Biochemist: The target is the bacterial Up-regulated in Daf-2 domain-containing protein: MTDHTGHVKVENKWGTPIASIFLRHRRGNEESKEESTTFINIPNNEKTENMDFTYTTGAASPFDYWWIKFVTSAGVTFTCKDNFYCSVDSDDNGYVTIKLNGDDEQMYVNFSHSSGCKCSLKKE

The starting nanobody, numbered sequentially like the target, is: EVQLVESGGGLVQAGGSLRLSCAASGRTEDIDGMGWFRQAPGKERTFVARINSNQGRTYYADSVKGRFTISRDNAKNTVYLQMNSLKPEDTAIYYCAAFTGLLGSDRWAYWGQGTQVTVSS

Backbone model:
Amino acid sequence: MTDHTGHVKVENKWGTPIASIFLRHRRGNEESKEESTTFINIPNNEKTENMDFTYTTGAASPFDYWWIKFVTSAGVTFTCKDNFYCSVDSDDNGYVTIKLNGDDEQMYVNFSHSSGCKCSLKKE
Amino acid sequence: EVQLVESGGGLVQAGGSLRLSCAASGRTEDIDGMGWFRQAPGKERTFVARINSNQGRTYYADSVKGRFTISRDNAKNTVYLQMNSLKPEDTAIYYCAAFTGLLGSDRWAYWGQGTQVTVSS
Repeated sequence: MTDHTGHVKVENKWGTPIASIFLRHRRGNEESKEESTTFINIPNNEKTENMDFTYTTGAASPFDYWWIKFVTSAGVTFTCKDNFYCSVDSDDNGYVTIKLNGDDEQMYVNFSHSSGCKCSLKKE
Repeated sequence: EVQLVESGGGLVQAGGSLRLSCAASGRTEDIDGMGWFRQAPGKERTFVARINSNQGRTYYADSVKGRFTISRDNAKNTVYLQMNSLKPEDTAIYYCAAFTGLLGSDRWAYWGQGTQVTVSS
């Protein structure tokens, strides 16, 4: 198993400004292996800064679990299930973009080379 | 809760092939992936192979890479281990296991009862 430093940002494609985004990453969905941050005041069509995270590759490596909760400028909260995983691969460069897509209400996790994933975002 | 049932073990000559199956039932939506471990007499249980549910990626221990193939049939909630070019050193009890993000992906939370594979020279 090999540990890497990754860099993840959130892209607001929701169709409205987002007042806050809470982003969390975990290896193996364990609190002891968690990174999180809150981004504020993200205009539509803009990207946040990066949050650094650690990911592990190799045969018995833990998966990368992503969780997000965000509040639109109108005060509406959206979130995803808390056991959603999408793992970075050894041939990726560690830069991850999470797109919050308002047209289909999906969160897309995209990597530099390997296949990404999507997860439904639901109003809370 | 998840139940795992292995099948397909048996006696096979060196150089032969065998296919193991593991059927999952119960709350299968909670499974993030499934895999195989093996335990030879007097030895610790060791990782063999796994496949994740979301991306379909496969992972293998170095000792079996190129000889064993893990696959999944989503319609049947079943994973398979195709074992080719078997060696006497592959003799072990093979356990199916499942891990879940509800308890952490480093936790192999559910285990089958095991199936014996014996490779004769």

Structural biologist: All structures and outcomes here are computed predictions, untested by experiment.

Biochemist: In the binder, Asp32 and Asn54 hydrogen-bond to target Tyr65 and Tyr85 respectively, Tyr59 rests on target Ala59, and Leu102 on target Asn83. How does D32G/N54S/Y59H/L102S look for binding?

Structural biologist: Poor; predicted binding deteriorates. The variant has no reliable placement, and no single change can be blamed.

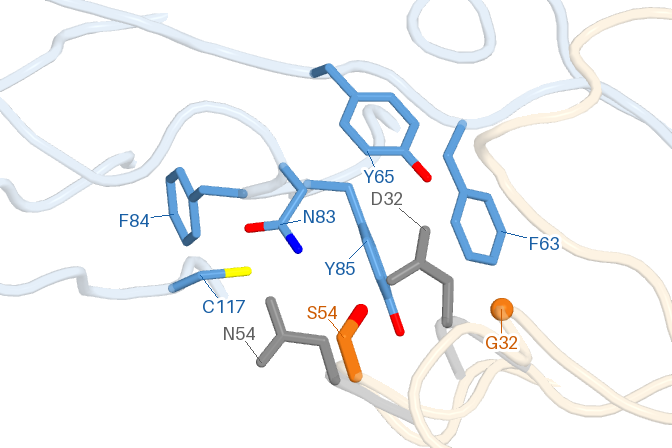
D32G and N54S near target Tyr65 and Tyr85, with old side chains gray, new ones orange and target residues blue. Only one of the repeated predictions is pictured each time, with dashes for its possible hydrogen bonds; the discussion ignores those that don't recur across predictions.

Biochemist: Besides Asp32, the binder has Asn52 against target Phe63 and Tyr85, with Gly101 and Ser105 grazing target Asn29. Does D32E/N52L/G101E/S105A help or harm?

Structural biologist: It harms predicted binding. The docking is too uncertain to reveal why.

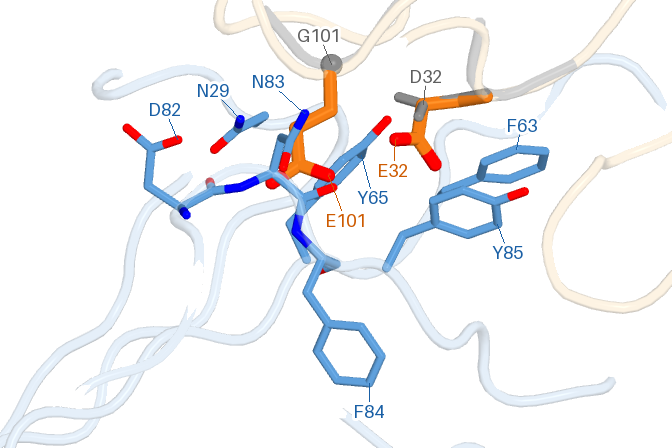
D32E and G101E, overlaid on the parent's pose, near target Asn29, Tyr65 and Tyr85.

Biochemist: Binder Arg50 and Phe99 contact target Phe63, and Arg57 forms a salt bridge with target Asp89. Is R50N/R57E/F99Y a poorer binder than the parent, our best design so far?

Structural biologist: Yes, it is predicted to be poorer, with no trustworthy pose. Glu57 could repel Asp89, though that change isn't isolated.

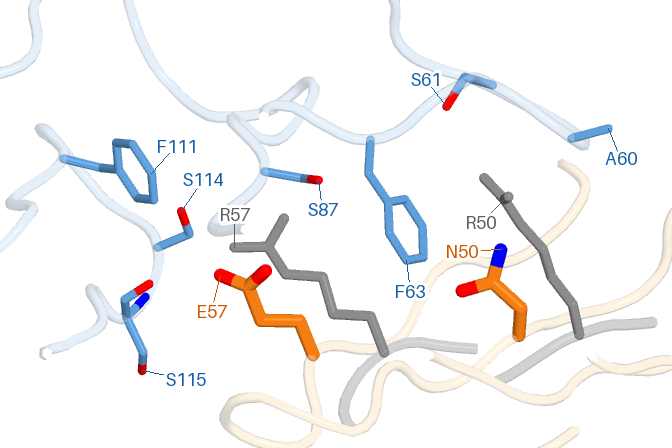
R57E and R50N near target Ala60, Phe63 and Ser115.

Biochemist: D32S/R50H/S53K/G101Y revisits binder positions 32, 50 and 101 and replaces Ser53, whose backbone bonds to target Tyr85. Beneficial, detrimental or neutral?

Structural biologist: Detrimental, as modelled. Lysine and tyrosine might crowd spots that held small residues, but there is no dependable complex to check.

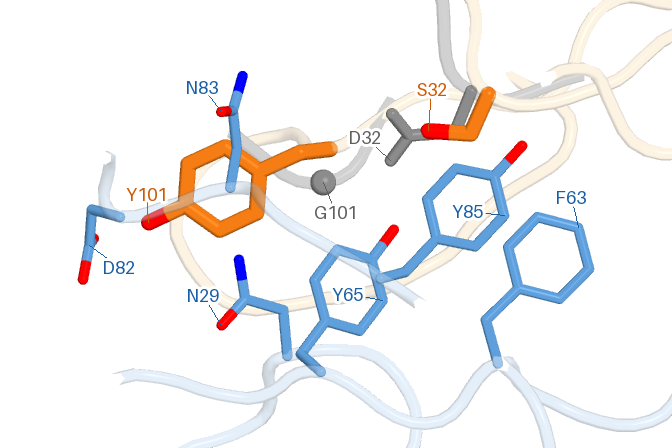
D32S and G101Y near target Asn29, Tyr65 and Asn83.

Biochemist: Is D32E/N54H/R57G/G101R likely to strengthen binding? It alters the binder's links to target Tyr65, Tyr85 and Asp89, plus the lightly engaged Gly101.

Structural biologist: No, it is predicted to weaken it, and the pose is unresolved. Glycine cannot keep the salt bridge, which may contribute.

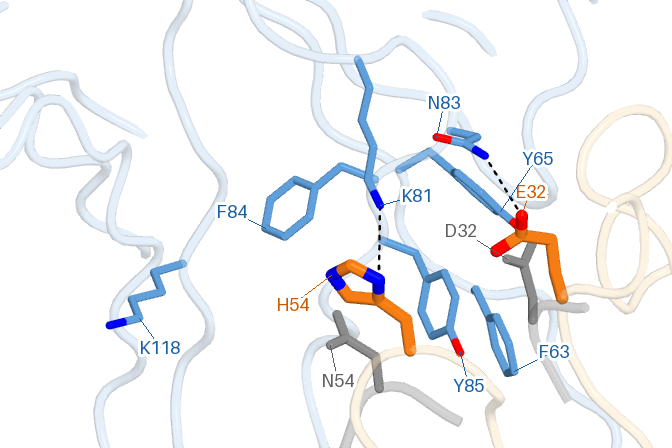
D32E and N54H near target Tyr65, Phe84 and Tyr85.

Biochemist: How does N52L/S53T/R57Y/Y59P look? These binder positions, all in CDR2, meet target Phe63, Tyr85, Asp89 and Ala59.

Structural biologist: Poor; computed binding falls, with no convincing arrangement. Lost charge or a proline-distorted backbone could be responsible.

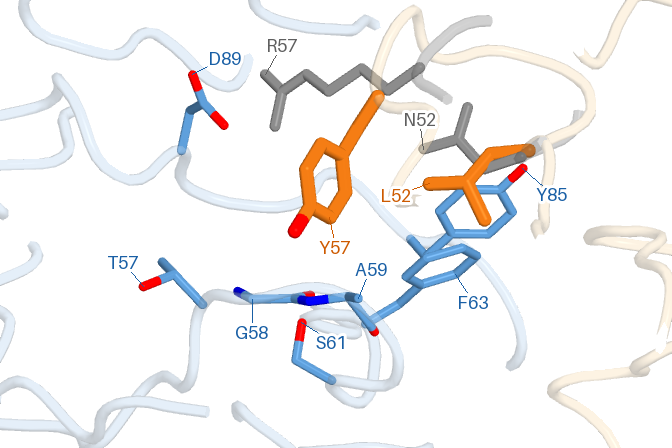
R57Y and N52L, overlaid on the parent's pose, near target Phe63, Tyr85 and Asp89.

Biochemist: Binder Gln55 lies against target Cys86 and Cys117 and bonds to the backbone of Ser87 and Ser115. Tell me plainly whether Q55G helps or harms.

Structural biologist: It harms, in the prediction, and this change alone leaves the pose uncertain. Glutamine probably anchors the loop, its stem supplying packing and its amide hydrogen bonds. Glycine offers neither.

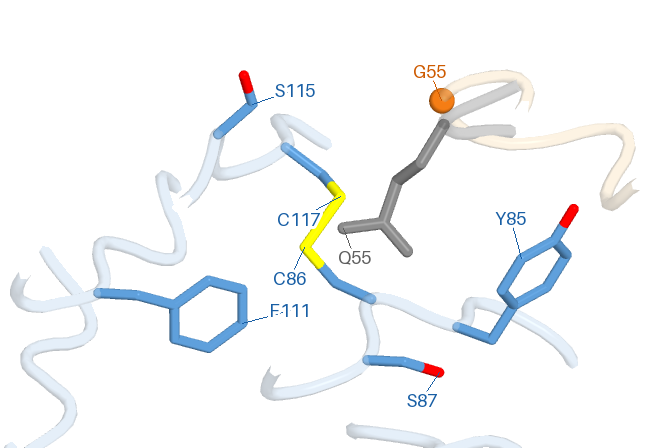
Q55G, overlaid on the parent's pose, near target Cys86, Ser87, Ser115 and Cys117.

Biochemist: N54L/Q55M/F99W replaces the binder amides that bond to the target's backbone and enlarges the ring against target Phe63. Is it a poorer binder?

Structural biologist: Yes, predicted poorer, without a credible pose. Leucine and methionine can't reproduce those side-chain bonds, though tryptophan's bulk may also matter.

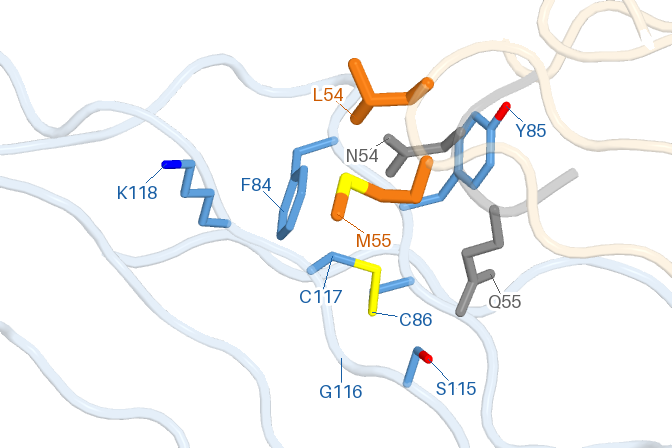
Q55M and N54L near target Tyr85, Cys86 and Cys117.

Biochemist: Choose a label for F99N, which removes that CDR3 ring from beside target Phe63.

Structural biologist: Beneficial, by prediction, so it becomes the parent. Asn99 still touches Phe63, while the backbones of binder Ser105 and Asp106 gain bonds to target Asn29. A smaller, polar residue may let CDR3 settle against the target.

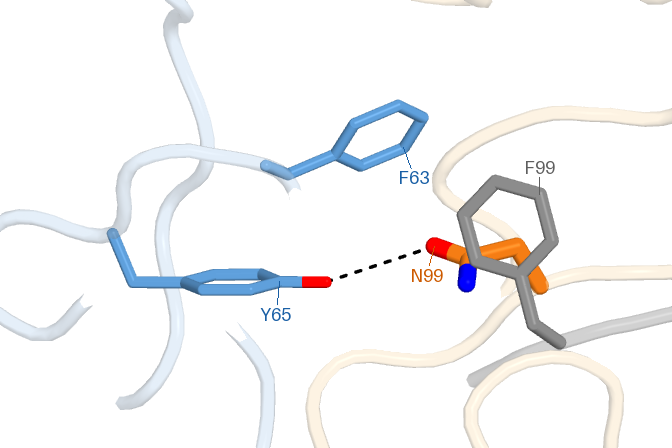
F99N near target Phe63 and Tyr65.

Biochemist: In this parent, Leu103 nestles against target Arg26, Asn29, Glu30 and Glu31, and Ser105 bonds to Asn29. Ser53 and Gln55 still hold target Tyr85 and Ser87. Is S53A/Q55S/L103Y/S105F likely to strengthen binding?

Structural biologist: No, it is expected to weaken it greatly. No firm pose emerges, perhaps because CDR2 and CDR3 are disturbed together.

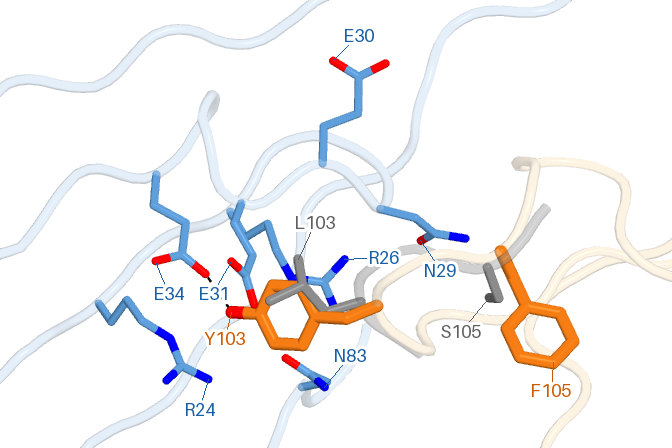
L103Y and S105F near target Arg26, Asn29 and Glu31.

Biochemist: Binder Arg107 bonds to the backbone of target Ala60 and leans on Pro62. How does R107N look?

Structural biologist: Unremarkable, with predicted binding about unchanged, so the parent stays. Asn107 only brushes the target, and binder Ser105 loses its backbone bond to target Asn29. These contacts seem dispensable here.

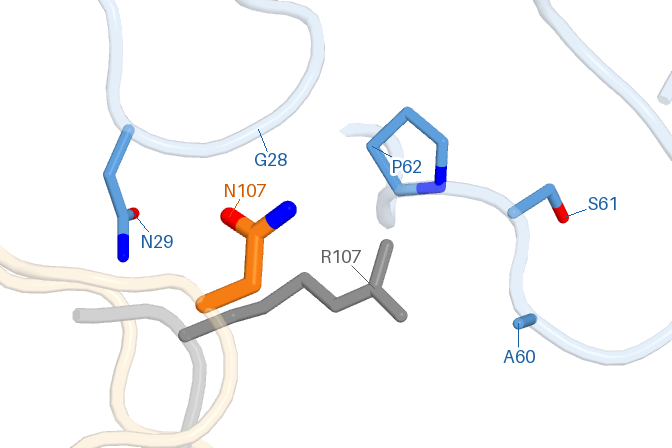
R107N near target Asn29, Ala60 and Pro62.

Biochemist: The backbone of binder Gly101 now bonds to target Arg26. Does G101T help or harm?

Structural biologist: Neither, really, as computed, and it isn't kept. Thr101 touches and bonds to target Asn83 instead, while binder Asp32 and Asn99 lose some aromatic packing. Gains and losses may cancel.

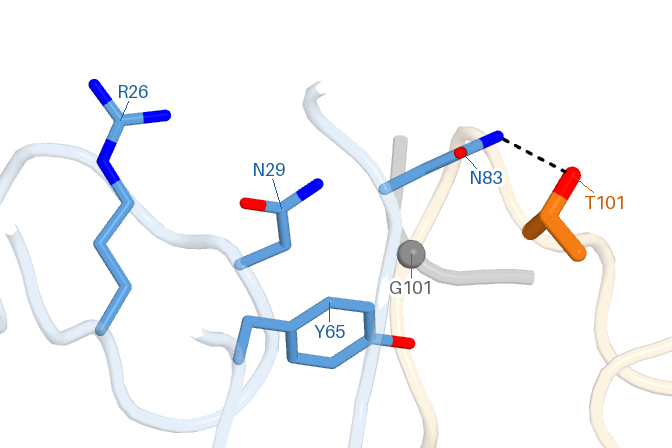
G101T near target Arg26, Asn29 and Asn83.

Biochemist: Binder Asp32 contacts target Phe63, Tyr65 and Tyr85, Leu103 and Ser105 engage target Asn29, and Trp108 has no consistent partner. Is D32L/L103D/S105A/W108F poorer than the parent?

Structural biologist: No, it is predicted to be about equivalent, and the parent stands. Leu32 keeps both tyrosine contacts without the bond to Tyr65. Asp103 and Ala105 hardly reach the target, and Phe108 stays clear. The contacts don't explain why those losses cost so little.

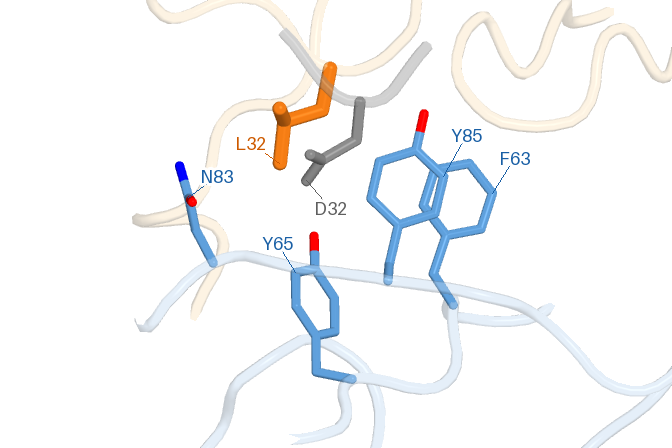
D32L near target Phe63, Tyr65 and Tyr85.

Biochemist: Binder Glu29 makes no lasting contact, while Asp32, Arg50 and Asn99 all touch target Phe63, and Arg50 also bonds to target Ala59's backbone. Which label fits E29K/D32G/R50I/N99D?

Structural biologist: Beneficial, with a large predicted gain; this is the new parent. Ile50 sits against target Ala60 and Phe63, Asp99 bonds to target Asn29, and binder Thr100's backbone trades target Asn29 for Asn83. Gly32 keeps only its backbone bond to Tyr85, and Lys29 remains unengaged. Isoleucine plausibly suits that nonpolar patch better than a charge does, but the four changes share the credit.

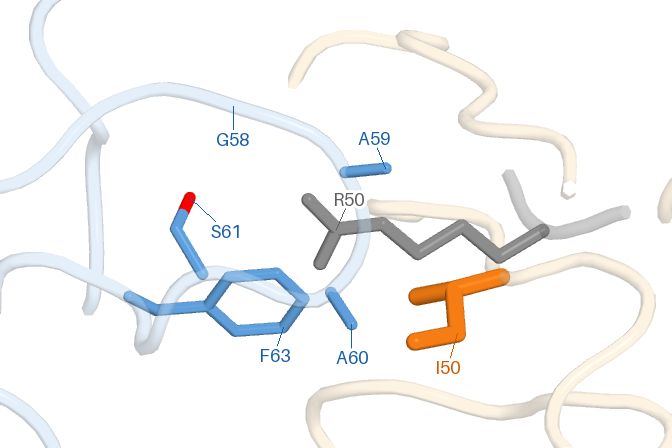
R50I near target Ala59, Ala60 and Phe63.

Biochemist: Binder Asn52 still lies against target Phe63 and Tyr85. Is N52S likely to strengthen binding?

Structural biologist: No, the prediction is weaker binding. Ser52 reaches both rings, but binder Ile50 loses Phe63 and Gln55 loses its bond to target Ser115. The shorter side chain may support CDR2 less well.

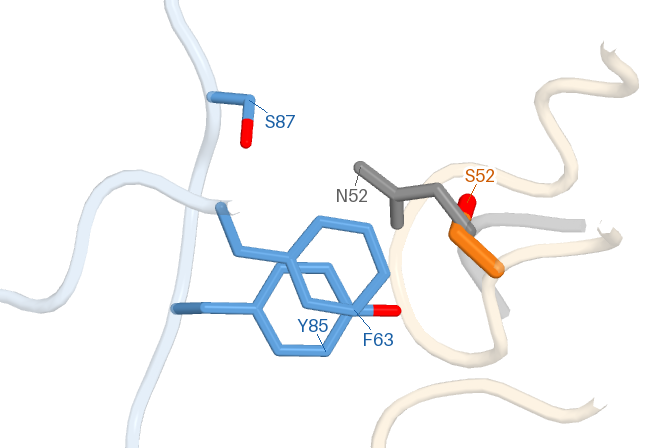
N52S near target Phe63, Tyr85 and Ser87.

Biochemist: Binder Gly32 and Ser53 bond through their backbones to target Tyr85, and Ile50 covers target Ala60 and Phe63. How does G32L/I50R/S53L look?

Structural biologist: Poor; modelled binding deteriorates. Both leucines keep the backbone bonds, and Leu32 adds aromatic contacts. Arg50 swaps packing for hydrogen bonds along target Gly58, Ala59 and Ser61, while binder Asp99 releases target Asn29. That fits a nonpolar preference at 50, without isolating it.

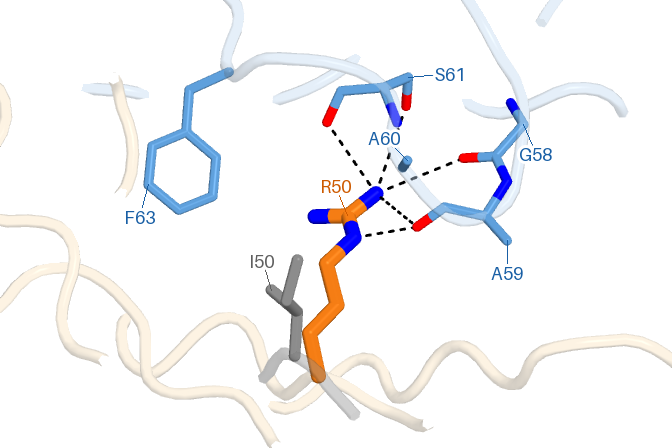
I50R near target Gly58, Ala59, Ser61 and Phe63.

Biochemist: Binder Gly33, in CDR1, only skims target Phe63 and Tyr85. Does G33A help or harm?

Structural biologist: It harms predicted binding. The new methyl meets Phe63, but binder Ile50 loses that ring and Asp99 loses target Asn29. The added contact may come at its neighbours' expense.

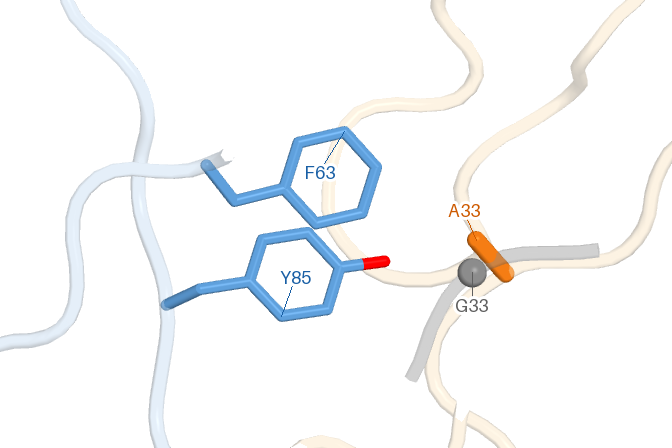
G33A near target Phe63 and Tyr85.

Biochemist: G33S/N52K/Y59D changes that glycine, the binder asparagine against target Phe63 and Tyr85, and the tyrosine on target Ala59. Is it a poorer binder?

Structural biologist: No, it is predicted to be better, and it is kept. Ser33 touches Phe63, Lys52 spans both rings, and Asp59 makes only glancing contact. Binder Arg57 regains its salt bridge with target Asp89, and Leu102 and Ser105 engage target Asn83 and Asn29, although Gly32 loses Tyr85 and Ile50 loses Ala60. Lysine's long stem may suit the rings, but no change is isolated.

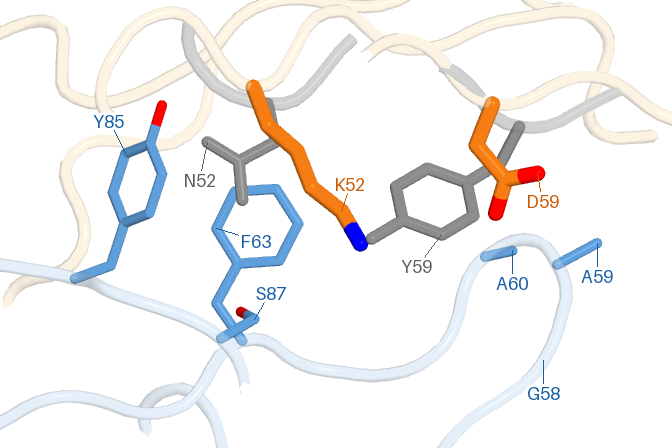
N52K and Y59D near target Ala59, Phe63 and Tyr85.

Biochemist: Which design comes out best overall?

Structural biologist: That last variant, with a confidently modelled interface and far better predicted binding than the start. It carries E29K/D32G/G33S/R50I/N52K/Y59D/F99D: EVQLVESGGGLVQAGGSLRLSCAASGRTKDIGSMGWFRQAPGKERTFVAIIKSNQGRTDYADSVKGRFTISRDNAKNTVYLQMNSLKPEDTAIYYCAADTGLLGSDRWAYWGQGTQVTVSS

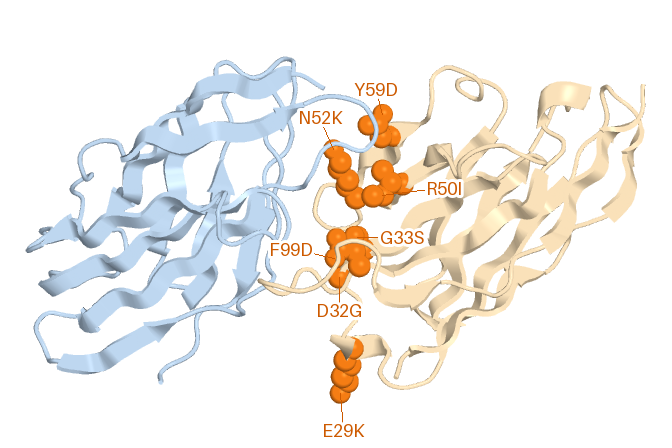
The whole final complex, target pale blue and binder pale orange, with side chains that differ from the start as orange spheres.

Biochemist: So what does this target want from a binder?

Structural biologist: The predictions favor covering target Phe63 and Tyr85 with aliphatic surface, from binder Ile50 and the stem of Lys52, with Ser33 alongside and framework Phe47 on target Ala59 and Ala60. The changes at 33, 50 and 52 succeed only in combinations, so their individual worth is uncertain.

They also favor keeping CDR2's polar contacts: Ser53 and Asn54 on target Tyr85, Gln55 on target Ser87 and the cysteines, and a positive Arg57 facing target Asp89. Every variant altering those positions fares worse, though only Gln55 is changed alone.

In CDR3, they favor a small polar residue at 99 over an aromatic one, with the loop hydrogen-bonding to target Arg26, Asn29 and Asn83. Binder positions 101 and 107 tolerate threonine and asparagine respectively, and 32 doesn't need its acid. Avoid glycine at 55, serine at 52 and alanine at 33, each of which lowers predicted binding on its own.